Fitting a minibinder to a GerMN domain

A sheet that mixes oily and charged side chains poses a chemical problem: a binder must cover the nonpolar patches without stranding the charges beside them. The target, a GerMN domain-containing protein from Acidobacteriota, offers such a surface to a 78-residue minibinder.

Target sequence: MRKKLYILSAIALLLTVTAHAPSAAAPHTFHTSLMRVEYNRQEQLVEVSIQVFSHDLENILSRRSKKRIRLDKTPEAAKLALAYLNDAVNLKNRDGQLKTFSWVGMESQADAVWLYVETKMPEGLDGAQIRNRIFFDLLEDQVNLVHFKYDGKKADLSFKRGEDFKAIPETQPDKK

Starting binder: MKSIKELEEELKKLREEYDKLRIKLFANGKAPDIYFTRDKNGERTFEIDEDPYSDAGKEAIKILEKIKKVREKIRAKQ

The two are predicted to dock like this:
């Protein structure tokens, strides 16, 4: 069964926030990853989608396994990717219990790869904390962007090298 | 006949362009439309909407293809 949801998005709002950035130095190169975290209340699952460059994932998996890993040719690539994600992405429920992700799948899109994992979490995301350390051991200027959607709420976090667990933020303050 | 240094500069530029579009794609939640579900055996899986991409998503894929080509050129020189 497929659903299509058409949501008007505030791309102009994102650009407006970027316009507030201070103008300090020459253009800076950074690397990103994107993570989307959704809560499926019917299944009581946290569903996680991650997009990274395929080359970066191959590099970290090759380093960790001490062998050349190609996502499209190495049979154990998915298992190695899952193990890496469980090390690099850490989710605690409201009671401080760490969750272990299970593999759902992956797909390649030219030089990008989407990774899909999930974990059972009957408590939902209220009071949860997350840490995202993807590629901090590989890339110096990595920024990990996390978008949450759960229980009618939306939120964003980012992670840079040296940052630890963050509380999943509540939505906007009261409107005047 | 670009040098490795010139190819690495080109790669850096393409990755920067892609990062701008990646945020737009993900923030919109429209491409790809991916739904976690169950297969006939009850195992968790995902479905992809057959029409997954906006115009920005199509542009992002073109950049990813250019990145792939530049990386293959670098590999060929090593």
């Amino acid at each position: 069964m497929r659903k299509k949801l058409y949501i008007l998005s505030a791309i102009a709002l994102l650009l407006t926030v970027t316009a507030h950035a201070p103008s300090a130095a020459a253009p800076h190169t950074f690397h990103t990853s994107l993570m989307r975290v959704e809560y499926n209340r019917q299944e009581q699952l946290v569903e996680v989608s991650i997009q990274v460059f395929s080359h970066d994932l191959e590099n970290i998996l090759s380093r960790r396994s001490k062998k050349r890993i190609r996502l499209d040719k190495t049979p154990e690539a998915a298992k190695l990717a899952l193990a890496y994600l469980n090390d690099a992405v850490n989710l605690k429920n409201r009671d401080g219990q760490l969750k272990t992700f299970s593999w759902v799948g992956m797909e390649s899109q030219a030089d990008a790869v989407w990774l899909y994992v999930e974990t059972k979490m009957p408590e939902g995301l209220d009071g949860a904390q997350i840490r995202n350390r993807i590629f901090f051991d590989l890339l110096e200027d990595q920024v990990n962007l996390v978008h949450f959607k759960y229980d009618g709420k939306k939120a964003d976090l980012s992670f840079k090298r040296g940052e630890d667990f963050k509380a999943i933020p509540e939505t906007q303050p009261d409107k005047k | 006949m670009k040098s490795i240094k010139e190819l690495e500069e080109e790669l850096k530029k393409l990755r920067e362009e892609y990062d701008k579009l990646r945020i737009k794609l993900f923030a919109n939640g429209k491409a790809p439309d991916i739904y976690f579900t169950r297969d006939k055996n009850g195992e968790r899986t995902f479905e992809i909407d057959e029409d997954p991409y906006s115009d920005a998503g199509k542009e992002a894929i073109k950049i990813l293809e250019k990145i792939k080509k530049v990386r293959e050129k670098i590999r060929a020189k090593q």

All structures and outcomes here are computed, and none comes from an assay. Each step makes replacements in the binder and is compared with the best design so far, initially the starting one.

Q: Does F26M+I48T make a better binder?

A: No, it is predicted to be far poorer. Binder Phe26, in the first helix, had rested on target Leu34, Met35 and His147, and loop residue Ile48 on target Glu107. Both replacements trim nonpolar surface, but no reliable pose emerges to show which matters.

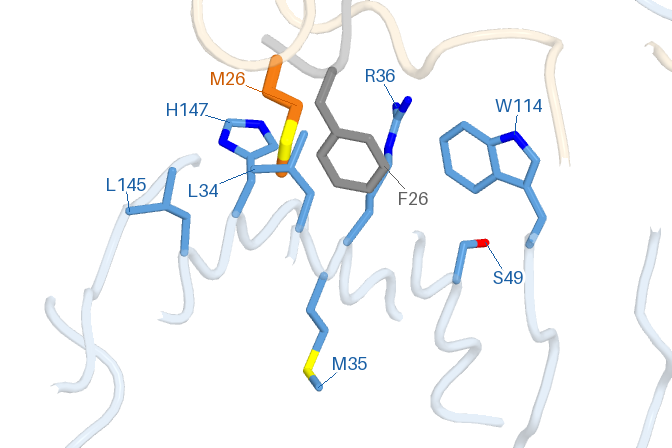
F26M near target Leu34, Met35 and His147, with the old side chain gray, the new orange and the target blue. Each close-up shows one of several predicted models, with close polar atoms joined by dashes; the text counts only contacts that most of the models share.

Q: Which binds more tightly, D49R+E65N or the best design so far?

A: Neither; the predictions look equivalent. Binder loop position 49 has no lasting target contact with either charge, and position 65 only grazes target Ala110, which probably explains the tolerance.

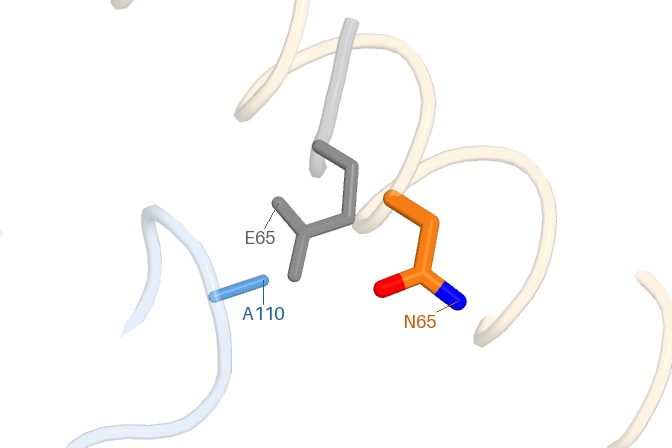
E65N beside target Ala110.

Q: What is the effect of A31V on binding?

A: Strongly positive, in the prediction. Binder Ala31, in a loop, had no stable contact, whereas valine nestles against target Leu34, Arg36 and His147. Its extra methyl groups plausibly fill empty space, and binder Phe26 also gains target Val146. The replacement is carried forward.

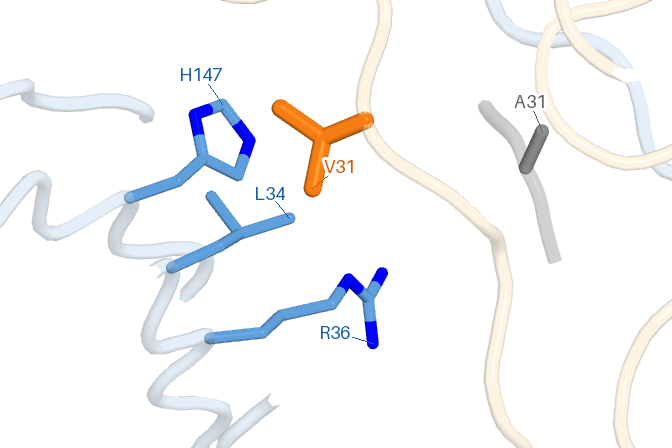
A31V with target Leu34, Arg36 and His147.

Q: With Y18F, would the binder hold on more firmly?

A: No, far less firmly, as modelled. Binder Tyr18, in the first helix, lies on target Phe53 and hydrogen-bonds to target Gln51. Phenylalanine lacks the hydroxyl for that bond, but without a trustworthy pose the cause is uncertain.

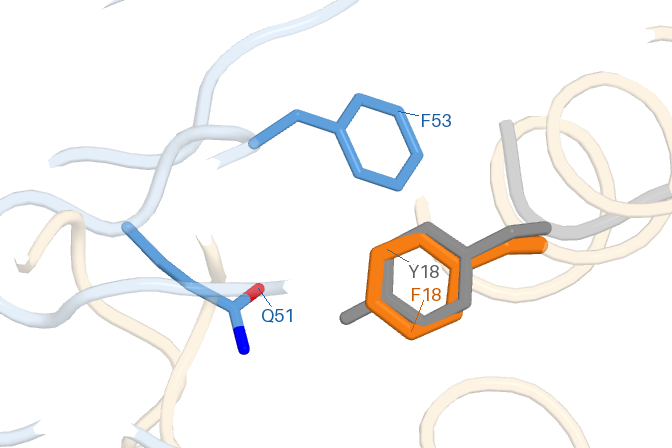
Y18F near target Gln51 and Phe53.

Q: Does I61H hurt binding?

A: Yes, predicted binding suffers badly. Binder Ile61, in the second helix, had leaned on target Gln109, while histidine finds no steady partner. The pose shifts, and binder Arg15 trades target Asp56 for Asp111. A polar ring may fit this spot poorly.

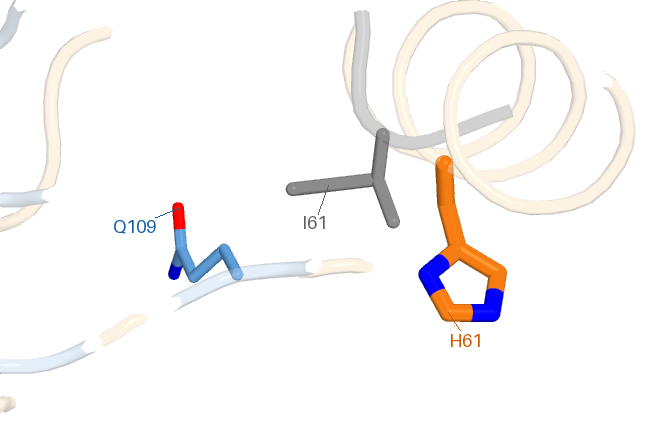
I61H beside target Gln109.

Q: What happens to affinity with R15Y+F36Y?

A: Predicted affinity falls sharply, leaving no dependable pose. Binder Arg15 had paired with target Asp56 and touched Phe53 and His55; binder Phe36, on the first strand, had covered target Glu47, Val104 and Tyr116. Either the lost charge or a buried hydroxyl could be responsible.

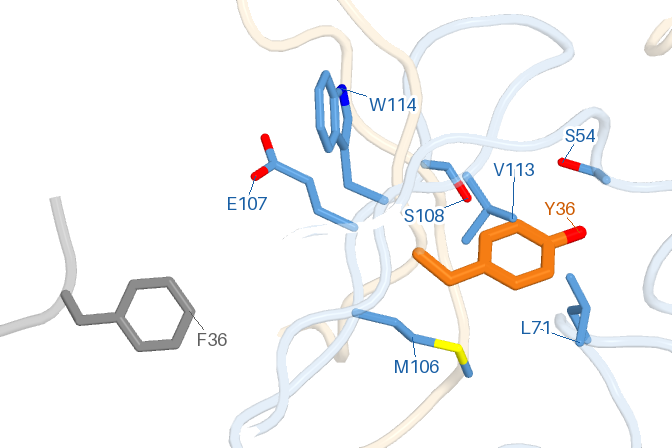
F36Y, overlaid on the earlier pose, near target Met106, Glu107 and Trp114.

Q: Is the R38N version a better binder?

A: No, the two are predicted to be on par. The first strand loses its salt bridge to target Glu43, while binder Arg71 gains one to target Glu58. The lost pair may be worth little, or be compensated.

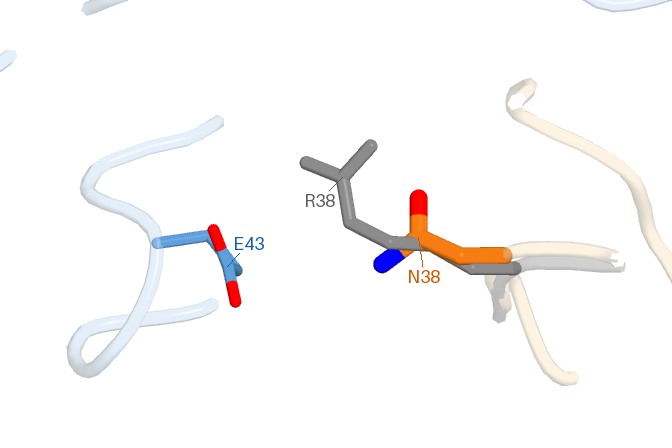
R38N beside target Glu43.

Q: Which binds more tightly, D33E+I67A or the best design so far?

A: The variant, by prediction. In the binder's loop, the longer Glu33 keeps aspartate's salt bridge to target Arg36 and also reaches Lys149. In the second helix, Ala67 gives up target Phe53 but still touches Asp111, with which binder Leu64 gains a backbone hydrogen bond. Better reach or closer seating could explain the gain, and both replacements are kept.

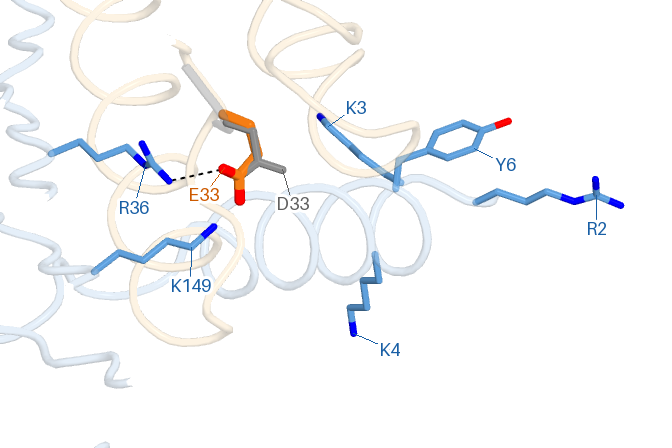
D33E with target Arg36 and Lys149.

Q: What is the effect of Y18F on this updated design?

A: Neutral, as computed. Binder Phe18 loses the hydrogen bond to target Gln51 but stays on Phe53. The same replacement was very costly before D33E+I67A, so perhaps the revised interface depends less on the hydroxyl. Tyrosine stays.

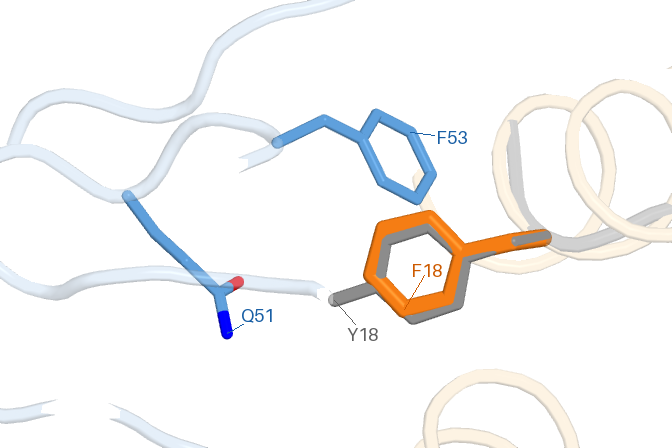
Y18F with target Gln51 and Phe53.

Q: With E65M+R71H, would the binder hold on more firmly?

A: No, about as firmly in the model. Binder position 65 still only brushes target Ala110. Further along the second helix, His71 loses arginine's contact with target His55 and its salt bridge to Asp111. Binder Arg15 switches from target Asp56 to Asp111, possibly compensating.

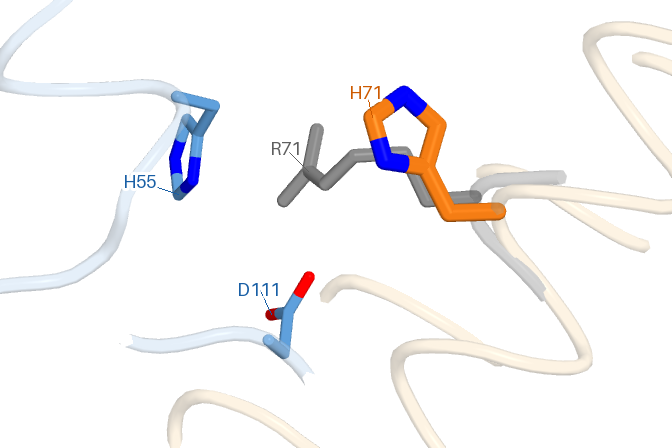
R71H with target His55 and Asp111.

Q: Does I34Y+R71Y hurt binding?

A: Yes, severely, and the prediction yields no credible pose. Binder loop residue Ile34 had fitted against target Trp114 and Tyr116, where tyrosine may be too bulky. Histidine was tolerated at binder position 71, which casts suspicion on I34Y without clearing R71Y.

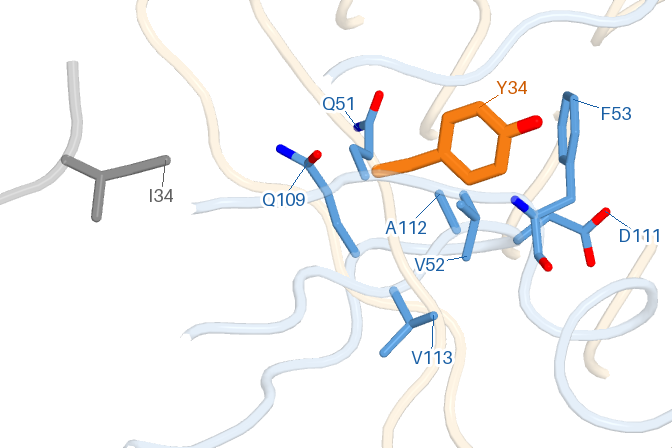
I34Y, overlaid on the earlier pose, near target Gln51, Phe53 and Gln109.

Q: What happens to affinity with E33I+F46Y?

A: Computed affinity drops steeply. Binder Ile33 abandons the salt bridges to target Arg36 and Lys149 for contact with Leu34, Gln51 and Trp114. On the second strand, Tyr46 keeps target Tyr116 but loses Gly105 and Glu107. The pose moves, and either replacement could be the cause.

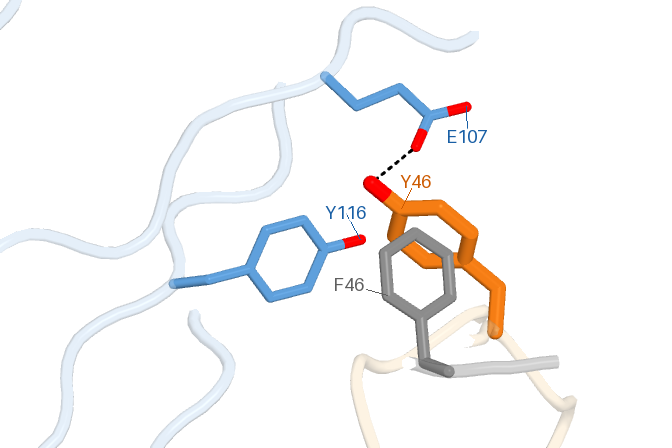
F46Y with target Glu107 and Tyr116.

Q: Does R22M+V31W make a better binder?

A: No, a much poorer one is predicted. Binder Arg22, in the first helix, had hydrogen-bonded to the backbones and side chains of target Thr32 and Gln51; methionine merely touches Leu34. Binder Trp31 exchanges target His147 for Trp114. Lost hydrogen bonds and crowding are both plausible causes.

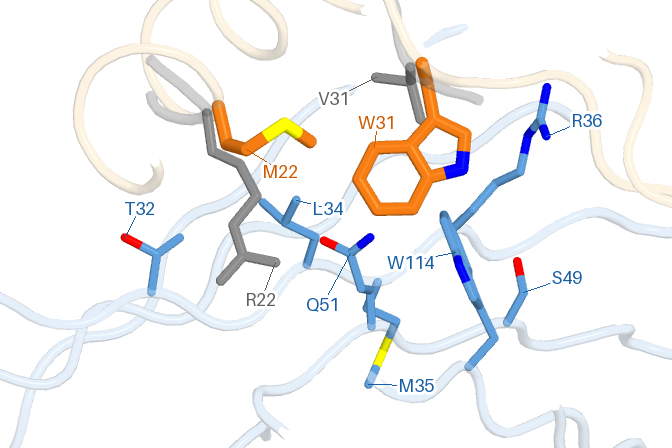
R22M+V31W with target Thr32, Leu34, Gln51 and Trp114.

Q: Which binds more tightly, Y18W+D19E or the best design so far?

A: The best design so far, by a wide predicted margin. Binder Trp18 touches target Gln51 and Phe53 without tyrosine's hydrogen bond, while Glu19 keeps the bonds to target Thr32 and adds Phe30. Since Y18F shed that hydrogen bond harmlessly on this design, the contacts do not explain the drop.

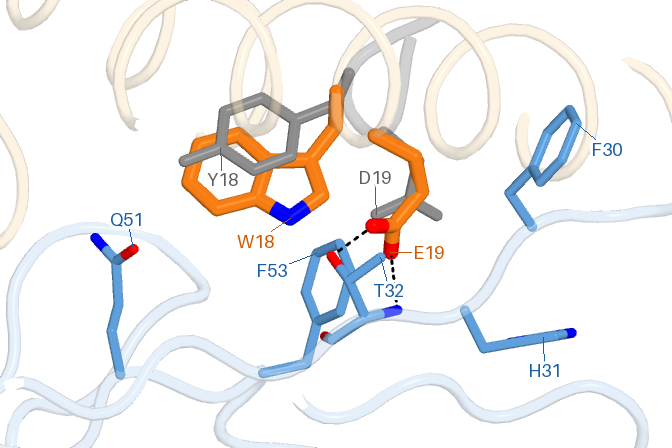
Y18W+D19E with target Phe30, Thr32, Gln51 and Phe53.

Q: What is the effect of E33L on binding?

A: Negative, according to the model. Binder Leu33 cannot pair with target Arg36 and Lys149, and meets Gln109 instead. The pose shifts, and neighboring Pro32 loses target Arg36 and Trp114. The acid therefore seems to hold this loop in place.

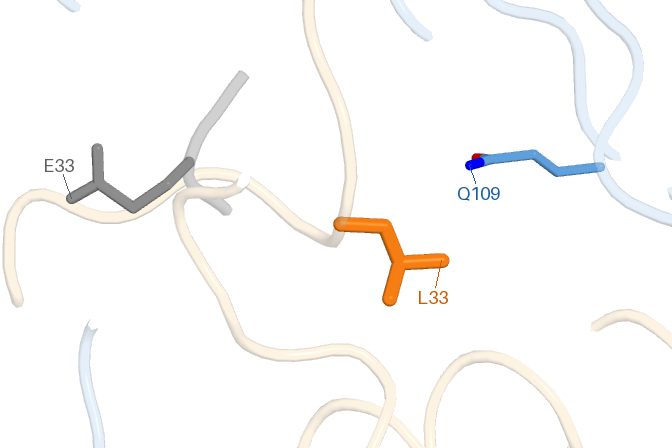
E33L beside target Gln109.

Q: With F26L+F46N, would the binder hold on more firmly?

A: No, it is expected to hold less firmly. Binder Leu26 retains target Leu145 and His147 but loses Leu34, Val146 and Asp156. Binder Asn46 leaves target Gly105 and Tyr116 and scarcely reaches Glu107. Losing either ring's broad surface could account for this.

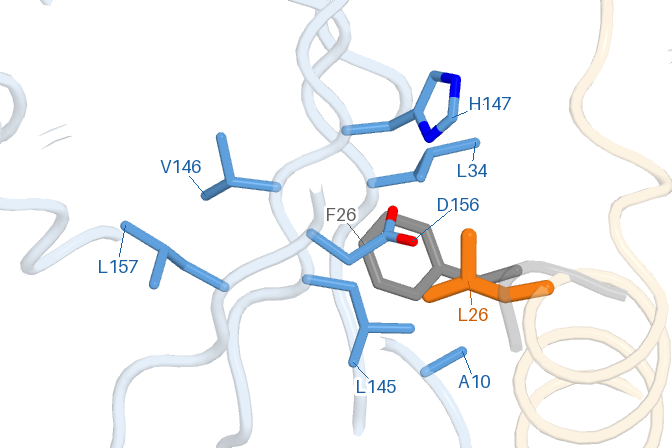
F26L with target Leu34, Leu145, Val146 and His147.

Q: Does R44Q+R71L hurt binding?

A: Yes, predicted binding suffers greatly, and no convincing pose remains. Binder Arg44, on the second strand, had bridged target Glu47 and Glu118, which neutral glutamine cannot do by charge. Binder Leu71 likewise cannot pair with target Asp111. The earlier tolerance of His71 points tentatively to R44Q.

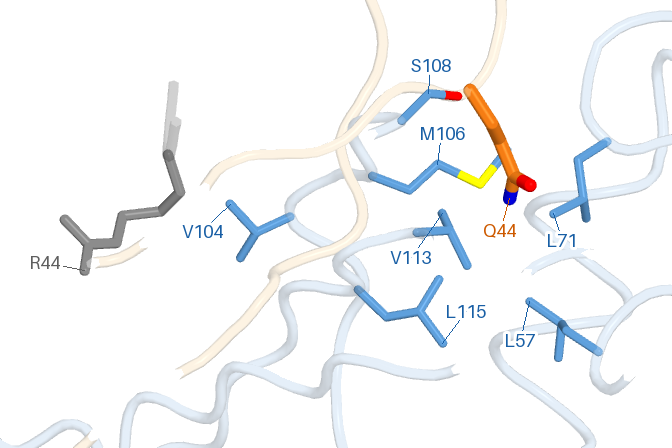
R44Q, overlaid on the earlier pose, near target Val104 and Met106.

Q: What happens to affinity with R38N+L64I?

A: Modelled affinity plunges, with no reliable pose. R38N alone was neutral on an earlier design, making L64I the likelier cause. Binder Leu64 sits on target Phe53 and Ala112 and bonds to the backbone of Asp111; isoleucine, branching nearer the backbone, may spoil that close fit.

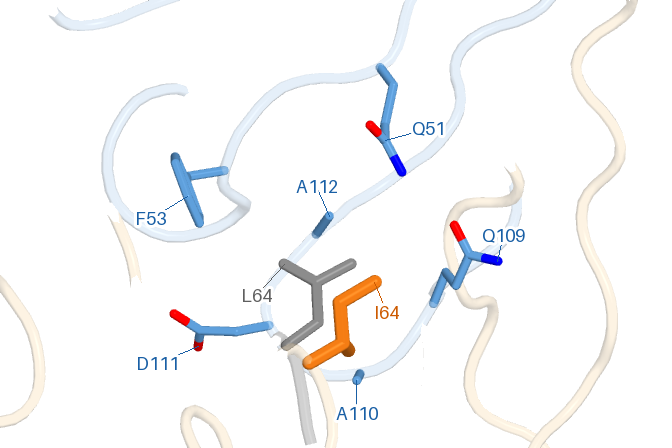
L64I near target Phe53, Asp111 and Ala112.

The best design overall carries A31V+D33E+I67A and is predicted to bind far better than the starting one.

Final binder: MKSIKELEEELKKLREEYDKLRIKLFANGKVPEIYFTRDKNGERTFEIDEDPYSDAGKEAIKILEKAKKVREKIRAKQ

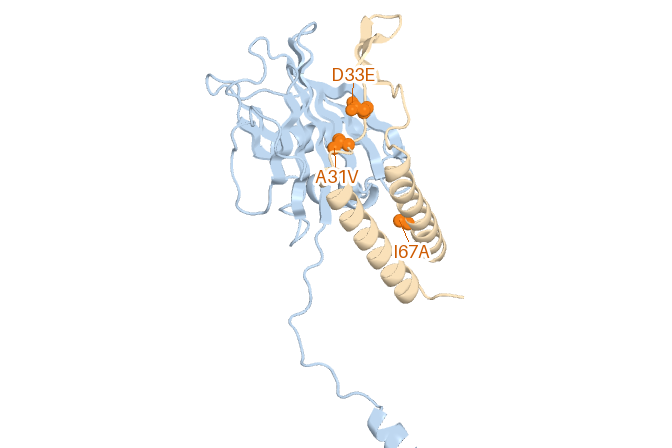
The final complex, with the target pale blue, the binder pale orange and the changed side chains as orange spheres.

The predictions most clearly favor a compact nonpolar side chain at binder position 31, against target Leu34, Arg36 and His147, and an acid at 33, facing target Arg36 and Lys149. Glutamate there accompanies alanine at 67 in the best design. Binder position 18 suits tyrosine over target Phe53, with phenylalanine tolerated only in the later context.

Largely from paired replacements, the predictions also favor keeping the binder's Phe26, Ile34, Phe36, Phe46 and Leu64 for nonpolar cover, Asp19 and Arg22 for hydrogen bonds to target Thr32, and Arg15 and Arg44 opposite target acids. Binder positions 38, 49 and 65 appear more forgiving. The predictions disfavor histidine at 61, an oily residue at 33 and, less certainly, larger rings at 18, 31 or 34.